# A nanobody against a 4'-phosphopantetheinyl transferase domain

The nanobody covered a patch where several strands lay beside the end of a helix and its following loop, offering hydrophobic side chains, exposed backbone and scattered charges. The target was a 4'-phosphopantetheinyl transferase domain-containing protein from Eubacteriales. All structures and effects on binding were computed by a predictive model, not measured.

Target sequence: MKVLLVTSSLSNRSSHTLLRQGAGVYLGKDPVTEPLAFGQWGKPYFPAFPQLHFSITHSGDTWMCAFGDAPLGLDYQVSRSCRKEALSRRFFHPLEQEYLKTHPDAFFPLWSAKESYIKYTGRGLSQGLPTFSLVDEKGAFPCFSGLHLSLLPAPLGHGLCLCTPQAVSQLAYFTLPGADGGKD

Starting nanobody: QVQLVESGGGLVQAGGSLRLSCAASGFTSSIYRMGWYRQAPGKEREFVAAIGVFPDITYYADSVKGRFTISRDNAKNTVYLQMNSLKPEDTAVYYCAVRVVTSSSTRGSSTYWGQGTQVTVSS

Folding the sequences together gives this model.
Amino acid sequence: MKVLLVTSSLSNRSSHTLLRQGAGVYLGKDPVTEPLAFGQWGKPYFPAFPQLHFSITHSGDTWMCAFGDAPLGLDYQVSRSCRKEALSRRFFHPLEQEYLKTHPDAFFPLWSAKESYIKYTGRGLSQGLPTFSLVDEKGAFPCFSGLHLSLLPAPLGHGLCLCTPQAVSQLAYFTLPGADGGKD
Amino acid sequence: QVQLVESGGGLVQAGGSLRLSCAASGFTSSIYRMGWYRQAPGKEREFVAAIGVFPDITYYADSVKGRFTISRDNAKNTVYLQMNSLKPEDTAVYYCAVRVVTSSSTRGSSTYWGQGTQVTVSS
Repeated sequence: MKVLLVTSSLSNRSSHTLLRQGAGVYLGKDPVTEPLAFGQWGKPYFPAFPQLHFSITHSGDTWMCAFGDAPLGLDYQVSRSCRKEALSRRFFHPLEQEYLKTHPDAFFPLWSAKESYIKYTGRGLSQGLPTFSLVDEKGAFPCFSGLHLSLLPAPLGHGLCLCTPQAVSQLAYFTLPGADGGKD
Repeated sequence: QVQLVESGGGLVQAGGSLRLSCAASGFTSSIYRMGWYRQAPGKEREFVAAIGVFPDITYYADSVKGRFTISRDNAKNTVYLQMNSLKPEDTAVYYCAVRVVTSSSTRGSSTYWGQGTQVTVSS
């Protein structure tokens, strides 16, 4: 499938303002003005564009959204000081915990991959993270339950992951202008 | 300063071919749509073809489908229009157009136009 990754800074703008601009870019139009609606678990969509799927992620002032023609999930995990061992015991599957002992730089990449899957399902399953493993005896994350997990370029120790029902055949990038007229 | 430089227009016999080019420069925002419009004498400007952020997602007017092909080179910020099987009805000034996202427009985007290049198809 084809995916557009849109990035910007929030800069006191709403996430939905940036979403409407990014949707316009994906569709080749002005920013979308049609109403949003929300699924049973709060996932936003545009009823006027039923083939337009997206997943929003942000951390601090960084905003990102993936757009495609099928359901998808995107998650960005900024590398940060935290109690990684304690968090691993609480939120990761036992196989993932063993993997992280020998792959400590995979902590936020793995978290982003698990969260991207949860976002793909459209269910906020925070209690669900330990119940499945993205790690097997081979240690790879390229596929899970017939889904494709793509680790996208990110700063060292960060995680940026895209979950899709089909292999990503083309990934395009677009940067929206900042709040002060595109000084980015 | 933003600039759209069109080239490749001219005189050609019916059934012939031309390739138009448009190079975009000076844009600080990324271009998300590039396209071609045309205006024949005494007529309003009409859509010909456009290409979005994905190079294989293209749009054509019905009058040019199967004869014209749009493509883009993102590294050069250049859009191309390959015009085959040209007809006298294709005689017009062809305009390059690009669309960018902007915070300074009430629509949240702006369209920039080239100066136009003449295409004349003789019978």

Numbering runs sequentially along each chain, without an antibody scheme. Residues belong to the binder unless marked as the target's. Initially, CDR1 lay across target V25, G28, K29 and F174, CDR2 met the strands around target K2, L4 and A172, and CDR3 reached target D30 and P177. Each variant was built on and compared with the reference, the best design so far, beginning with this one.

## 1. R33Y

R33Y was predicted to make the interaction neither stronger nor weaker, and was not kept. R33 in CDR1 had hydrogen-bonded to the backbone of target G28, which tyrosine only grazed. R99 took up a bond to that backbone and I57 settled against target K2, perhaps compensating.

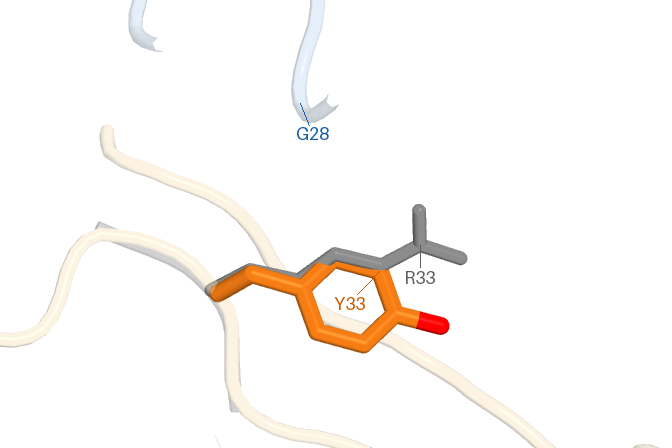
R33Y beside target G28, with the old side chain gray, the new one orange and target residues blue. Here and below, any dashes link polar atoms that lie close in one sampled model; the text goes by what most predictions agree on, which may be fewer bonds.

## 2. R33E

Applied to the reference, R33E strongly disfavored predicted binding, leaving no reliable placement on the target. Glutamate cannot donate arginine's hydrogen bond to target G28. Since tyrosine had given up that bond harmlessly, the likelier problem was negative charge near backbone carbonyls and target D30.

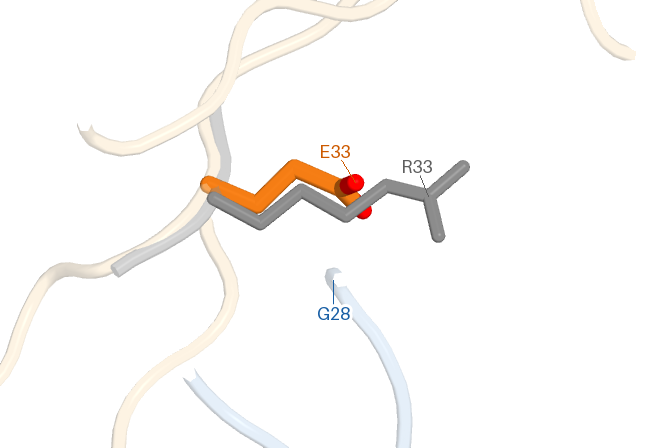
R33E beside target G28.

## 3. R33Q + F54Y + S109N

With R33Q + F54Y + S109N, the modelled complex was far less stable, and its geometry uncertain. F54 in CDR2 had nestled among target K2, V3, L4, Y26, Q170 and A172, where an added hydroxyl might fit poorly. The hydrogen bonds from R33 to target G28 and S109 to target D30 were also at stake, so the cause remained unresolved.

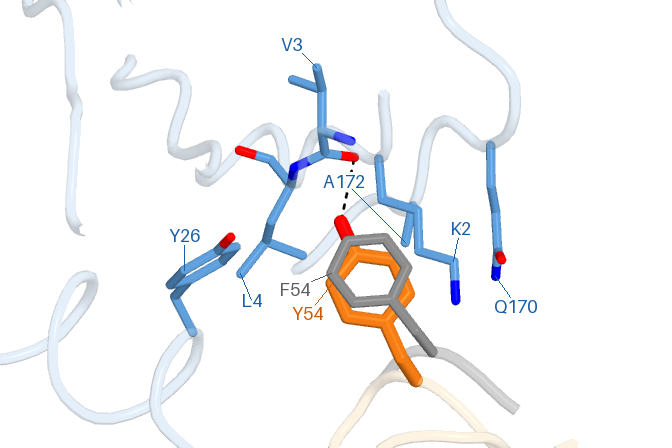
F54Y among target K2, V3, L4, Y26, Q170 and A172.

## 4. Y32D + F54I + R99L

Grafting on Y32D + F54I + R99L greatly loosened the predicted grip, and no dependable pose emerged. Y32 had packed against target V25, G28, K29 and F174, and R99 had skimmed the same target loop. Removing the rings at both 32 and 54 plausibly stripped away too much packing.

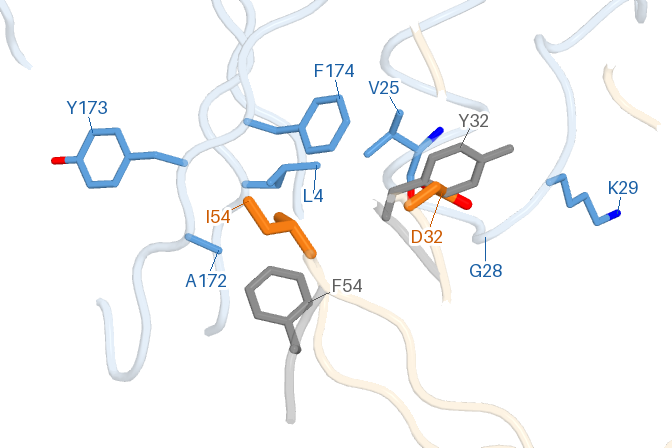
Y32D + F54I laid onto the earlier pose, near target L4, V25, K29 and F174.

## 5. S103H

S103H made the predicted interaction weaker. This CDR3 position only brushed the target's tail near G178, as serine or histidine. Elsewhere, I57 and Y59 engaged target L27, but Y32 lost its hydrogen bond to the target K29 backbone, and V53 and P55 lost strand contacts. The larger side chain may have nudged the binder into a poorer fit.

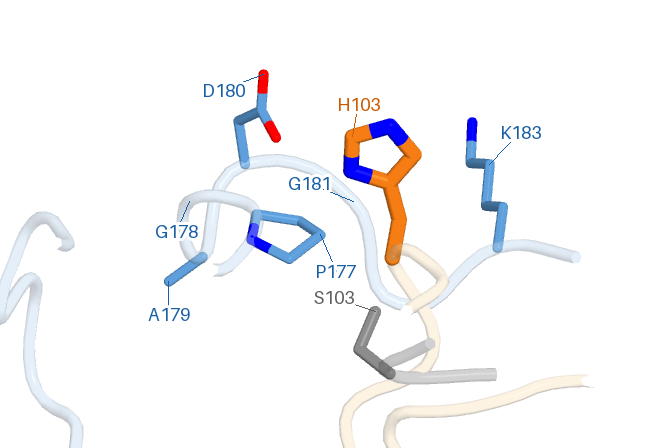
S103H near target P177, G178, G181 and K183.

## 6. R33P + V53T + R107L

R33P + V53T + R107L heavily disfavored modelled binding and gave no trustworthy pose. Proline removed the side chain that bonded to target G28 and could have distorted CDR1, while threonine put a hydroxyl where V53 had packed on target L4. R107 had only skimmed target D30 and P31. These effects could not be separated.

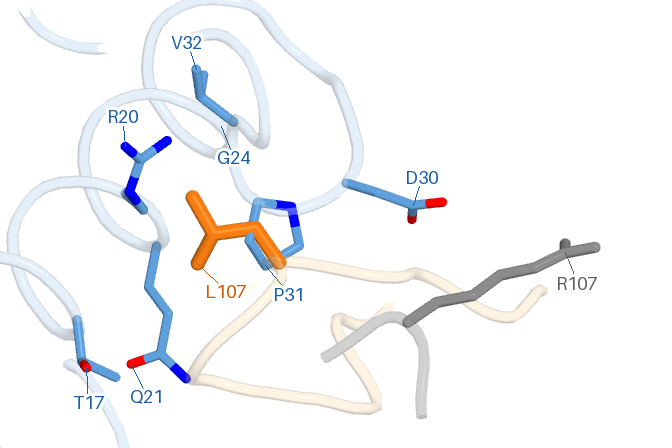
R107L laid onto the earlier pose, near target Q21, D30 and P31.

## 7. I31F + F54W + R107F

Once the binder acquired I31F + F54W + R107F, the complex was expected to be much less stable, with no clear binding geometry. I31 had lightly touched target F174, and R107 was similarly peripheral. Tryptophan may have overfilled the site of F54, although either new phenylalanine could also have interfered.

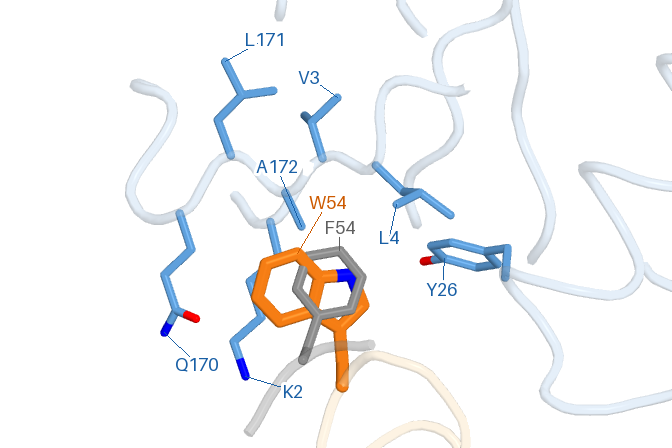
F54W among target K2, L4, Y26, Q170 and A172.

## 8. S30N + F54M + R107L

Adding S30N + F54M + R107L left the predicted grip about the same, in a shifted pose, and the reference stood. Methionine retained packing on target K2, Q170 and A172 but lost it on target V3, L4 and Y26. N30 eased away from target F174, while L107 packed on target Q21 and P177. Gains may have offset losses, so methionine was not shown to equal phenylalanine.

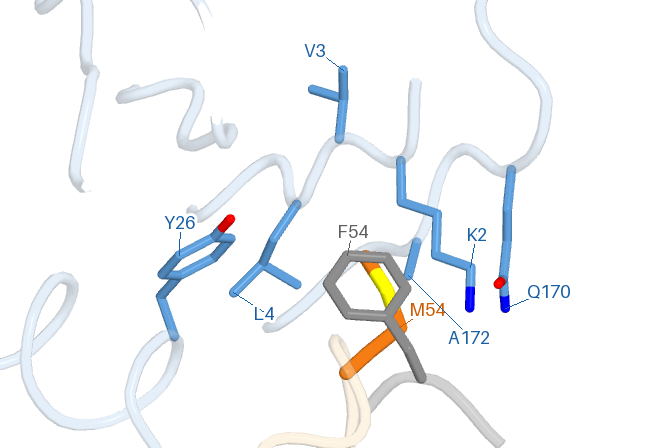
F54M among target K2, L4, Y26, Q170 and A172.

## 9. F54Y + V101L + R107F

F54Y + V101L + R107F made the computed interaction far weaker, and the binder could not be placed reliably. V101 in CDR3 had fitted against target F174, L176 and P177, where leucine might crowd. F54Y and R107F had each appeared in another large loss, but neither was tested alone.

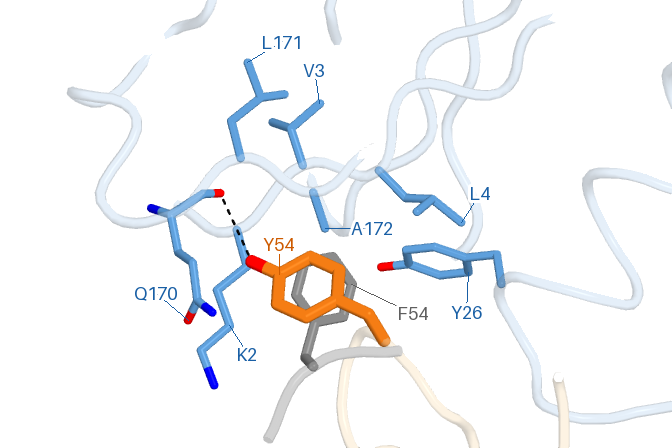
F54Y among target K2, V3, L4, Y26 and A172.

## 10. S30R + Y32F + I57Y

S30R + Y32F + I57Y favored predicted binding, and this variant became the reference. F32 kept the tyrosine's packing without its hydrogen bond to target K29, suggesting that the ring mattered most. Position 30 traded packing on target F174 for target P177. Where I57 had grazed target K2, Y57 packed against and hydrogen-bonded to target Y26, a plausible but unisolated source of the gain.

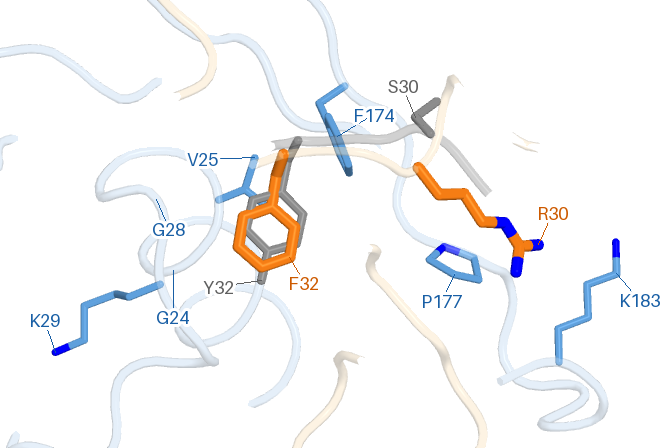
Y32F + S30R near target V25, G28, K29, F174 and P177.

## 11. V53W

With V53W, the modelled complex was more stable, and the substitution was carried forward. Valine had by then been only brushing target L4 and V25, whereas tryptophan spread over target L4, A172, Y173 and F174. Covering this hydrophobic strand surface probably outweighed the losses, which included the salt bridge between D56 and target K2 and the packing of F54 on target Y26.

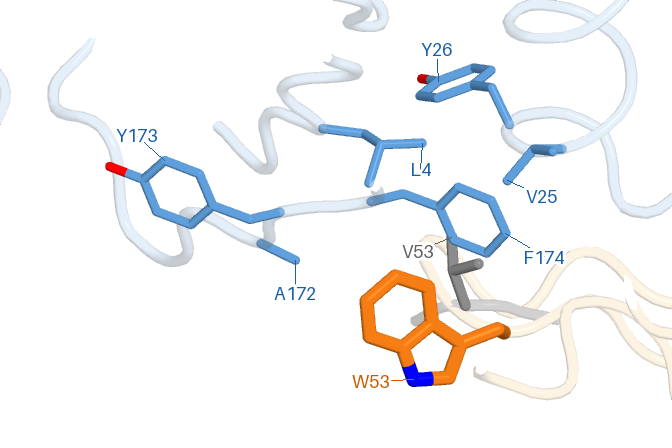
V53W against target L4, A172, Y173 and F174.

## 12. G52F + D56V + Y59Q

Grafting G52F + D56V + Y59Q onto the new reference sharply loosened its predicted grip. The binder adopted a different pose, with F52 on target P155 and the V56 backbone bonded to target T62. Y59 had packed on target L27 and K29 and bonded to the former's backbone, but glutamine made no lasting contact. That loss, or a ring forced in where G52 had bordered target G28, could explain the displacement.

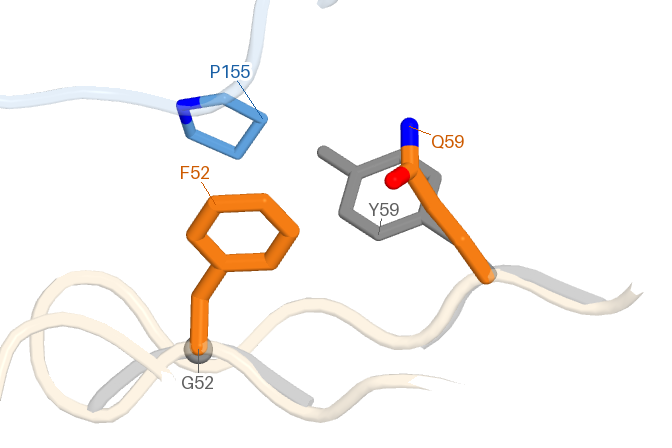
Y59Q + G52F near target P155, with the old binder laid onto the new pose.

## 13. F54N + S105Y + S109Y

Relative to the reference, F54N + S105Y + S109Y made the predicted interaction much weaker. Small, polar asparagine only skimmed the site F54 had filled, and W53 slipped off target Y173 and F174. Y109 gained packing and a hydrogen bond at target D30, while Y105 scarcely reached the target. Loss of hydrophobic packing in CDR2 seemed the likeliest cause.

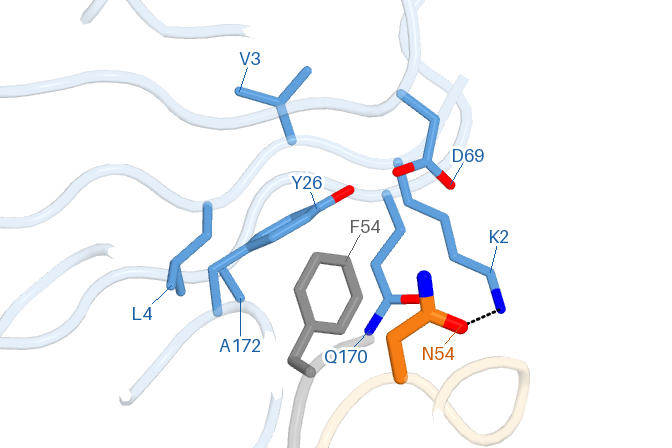
F54N near target K2, L4, Y26, D69 and A172.

## 14. F32Y + W53V + P55I

F32Y + W53V + P55I disfavored computed binding. Y32 bonded to target D30 but left target F174, and I55 added target K2 to proline's packing on target Y26. V53 held none of tryptophan's strand contacts, and Y57 lost its bond to target Y26. The result agreed with the earlier benefit of tryptophan alone.

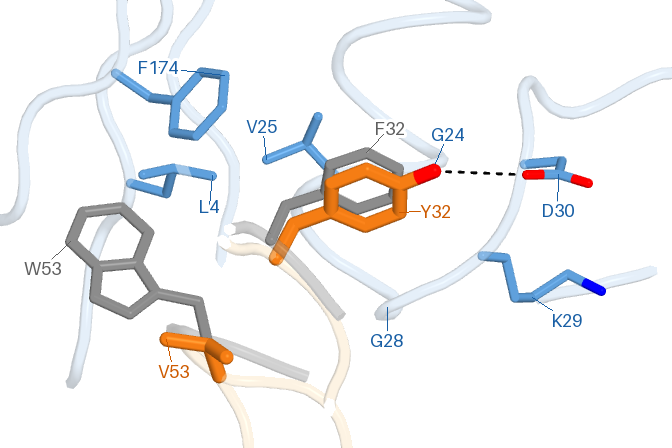
F32Y + W53V near target L4, V25, K29, D30 and F174.

## 15. S105D

With S105D, the complex was predicted to be about as stable as before, and the reference was retained. Serine had made no persistent contact and aspartate barely reached target Q21, so this CDR3 position was probably too peripheral for the charge to matter.

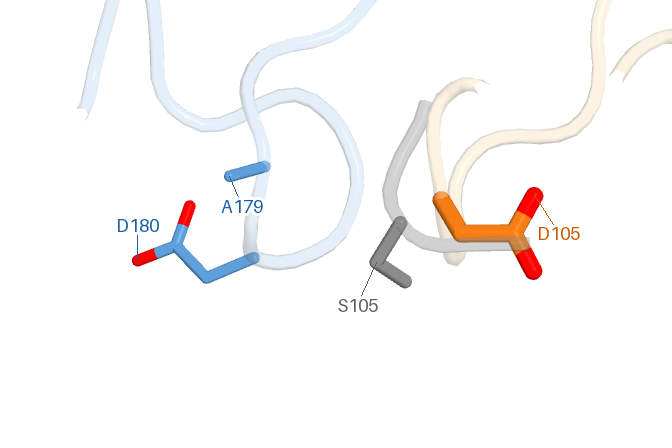
S105D near target A179 and D180.

## 16. T28I

T28I left the modelled grip essentially unchanged and was not adopted. Neither side chain at this CDR1 position engaged the target steadily. R30 moved from target F174 to P177 and F32 regained target K29, apparently an even exchange.

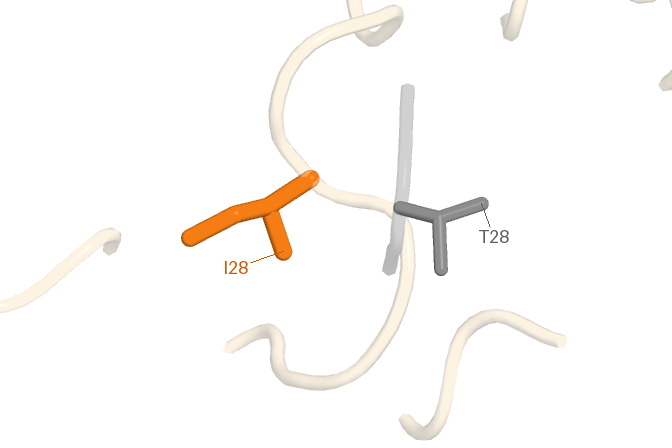
T28I, with the old binder laid onto the new pose and no target residue close enough to draw.

## 17. T102G

T102G made the predicted interaction weaker. Threonine and glycine both just brushed target P177, so the contacts did not explain the loss. Greater CDR3 flexibility was one possibility.

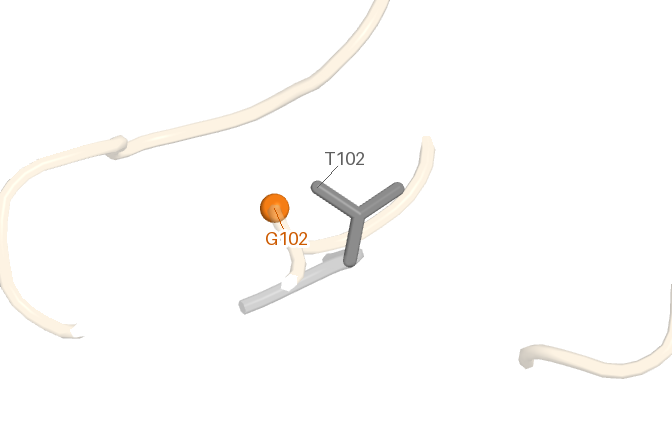
T102G, with no target residue close enough to draw.

## 18. G52S + P55G + T102G

G52S + P55G + T102G favored modelled binding, and all were kept. S52 lightly touched target Y26 and L27 as well as G28, while G55 gave up proline's packing on target Y26. F54 regained that residue and D56 recovered its salt bridge to target K2, although W53 lost some packing and Y57 its bond to target Y26. G102 still only grazed target P177. Since T102G alone had hurt, the gain presumably depended on one or both CDR2 substitutions, perhaps by letting that loop reseat.

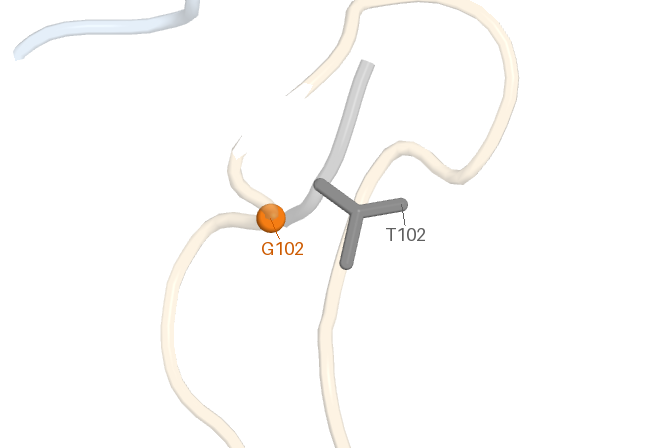
T102G in this variant, with no target residue close enough to draw.

## What this target wants from a binder

The last variant was the best overall, predicted to bind far better than the start through a confidently modelled interface. It carried S30R + Y32F + G52S + V53W + P55G + I57Y + T102G.

Final nanobody: QVQLVESGGGLVQAGGSLRLSCAASGFTSRIFRMGWYRQAPGKEREFVAAISWFGDYTYYADSVKGRFTISRDNAKNTVYLQMNSLKPEDTAVYYCAVRVVGSSSTRGSSTYWGQGTQVTVSS

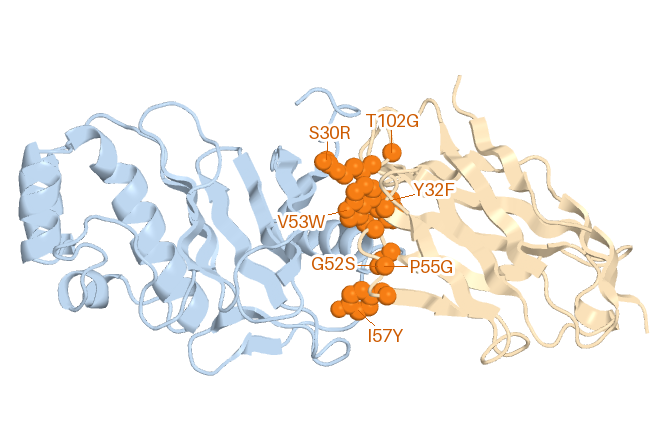
The final complex, with the target pale blue, the binder pale orange and side chains that differ from the start as orange spheres.

The predictions favored an aromatic core. F54 filled the site between the target's strands and its Y26, W53 covered target A172 and F174, F32 lay on target V25, G28 and F174, and Y57 packed on target Y26 and L27. Of these, only W53 showed its benefit in a single substitution. Compact, hydrophobic V101 extended the packing to target L176 and P177.

Around that core, the favored design placed hydrogen-bond donors against exposed backbone: R30 at target Y173, R33 at target G28 and Y59 at target L27. Y57 bonded to target D69, and opposite charges paired D56 with target K2 and R99 with target D30, although D56 also lay near the like-charged target D69.

The predictions argued against glutamate at 33, histidine at 103 and glycine at 102 on its own. From combined substitutions, they more tentatively discouraged bulk at 52, loss of the rings at 32 and 59, and polar or larger side chains at 54.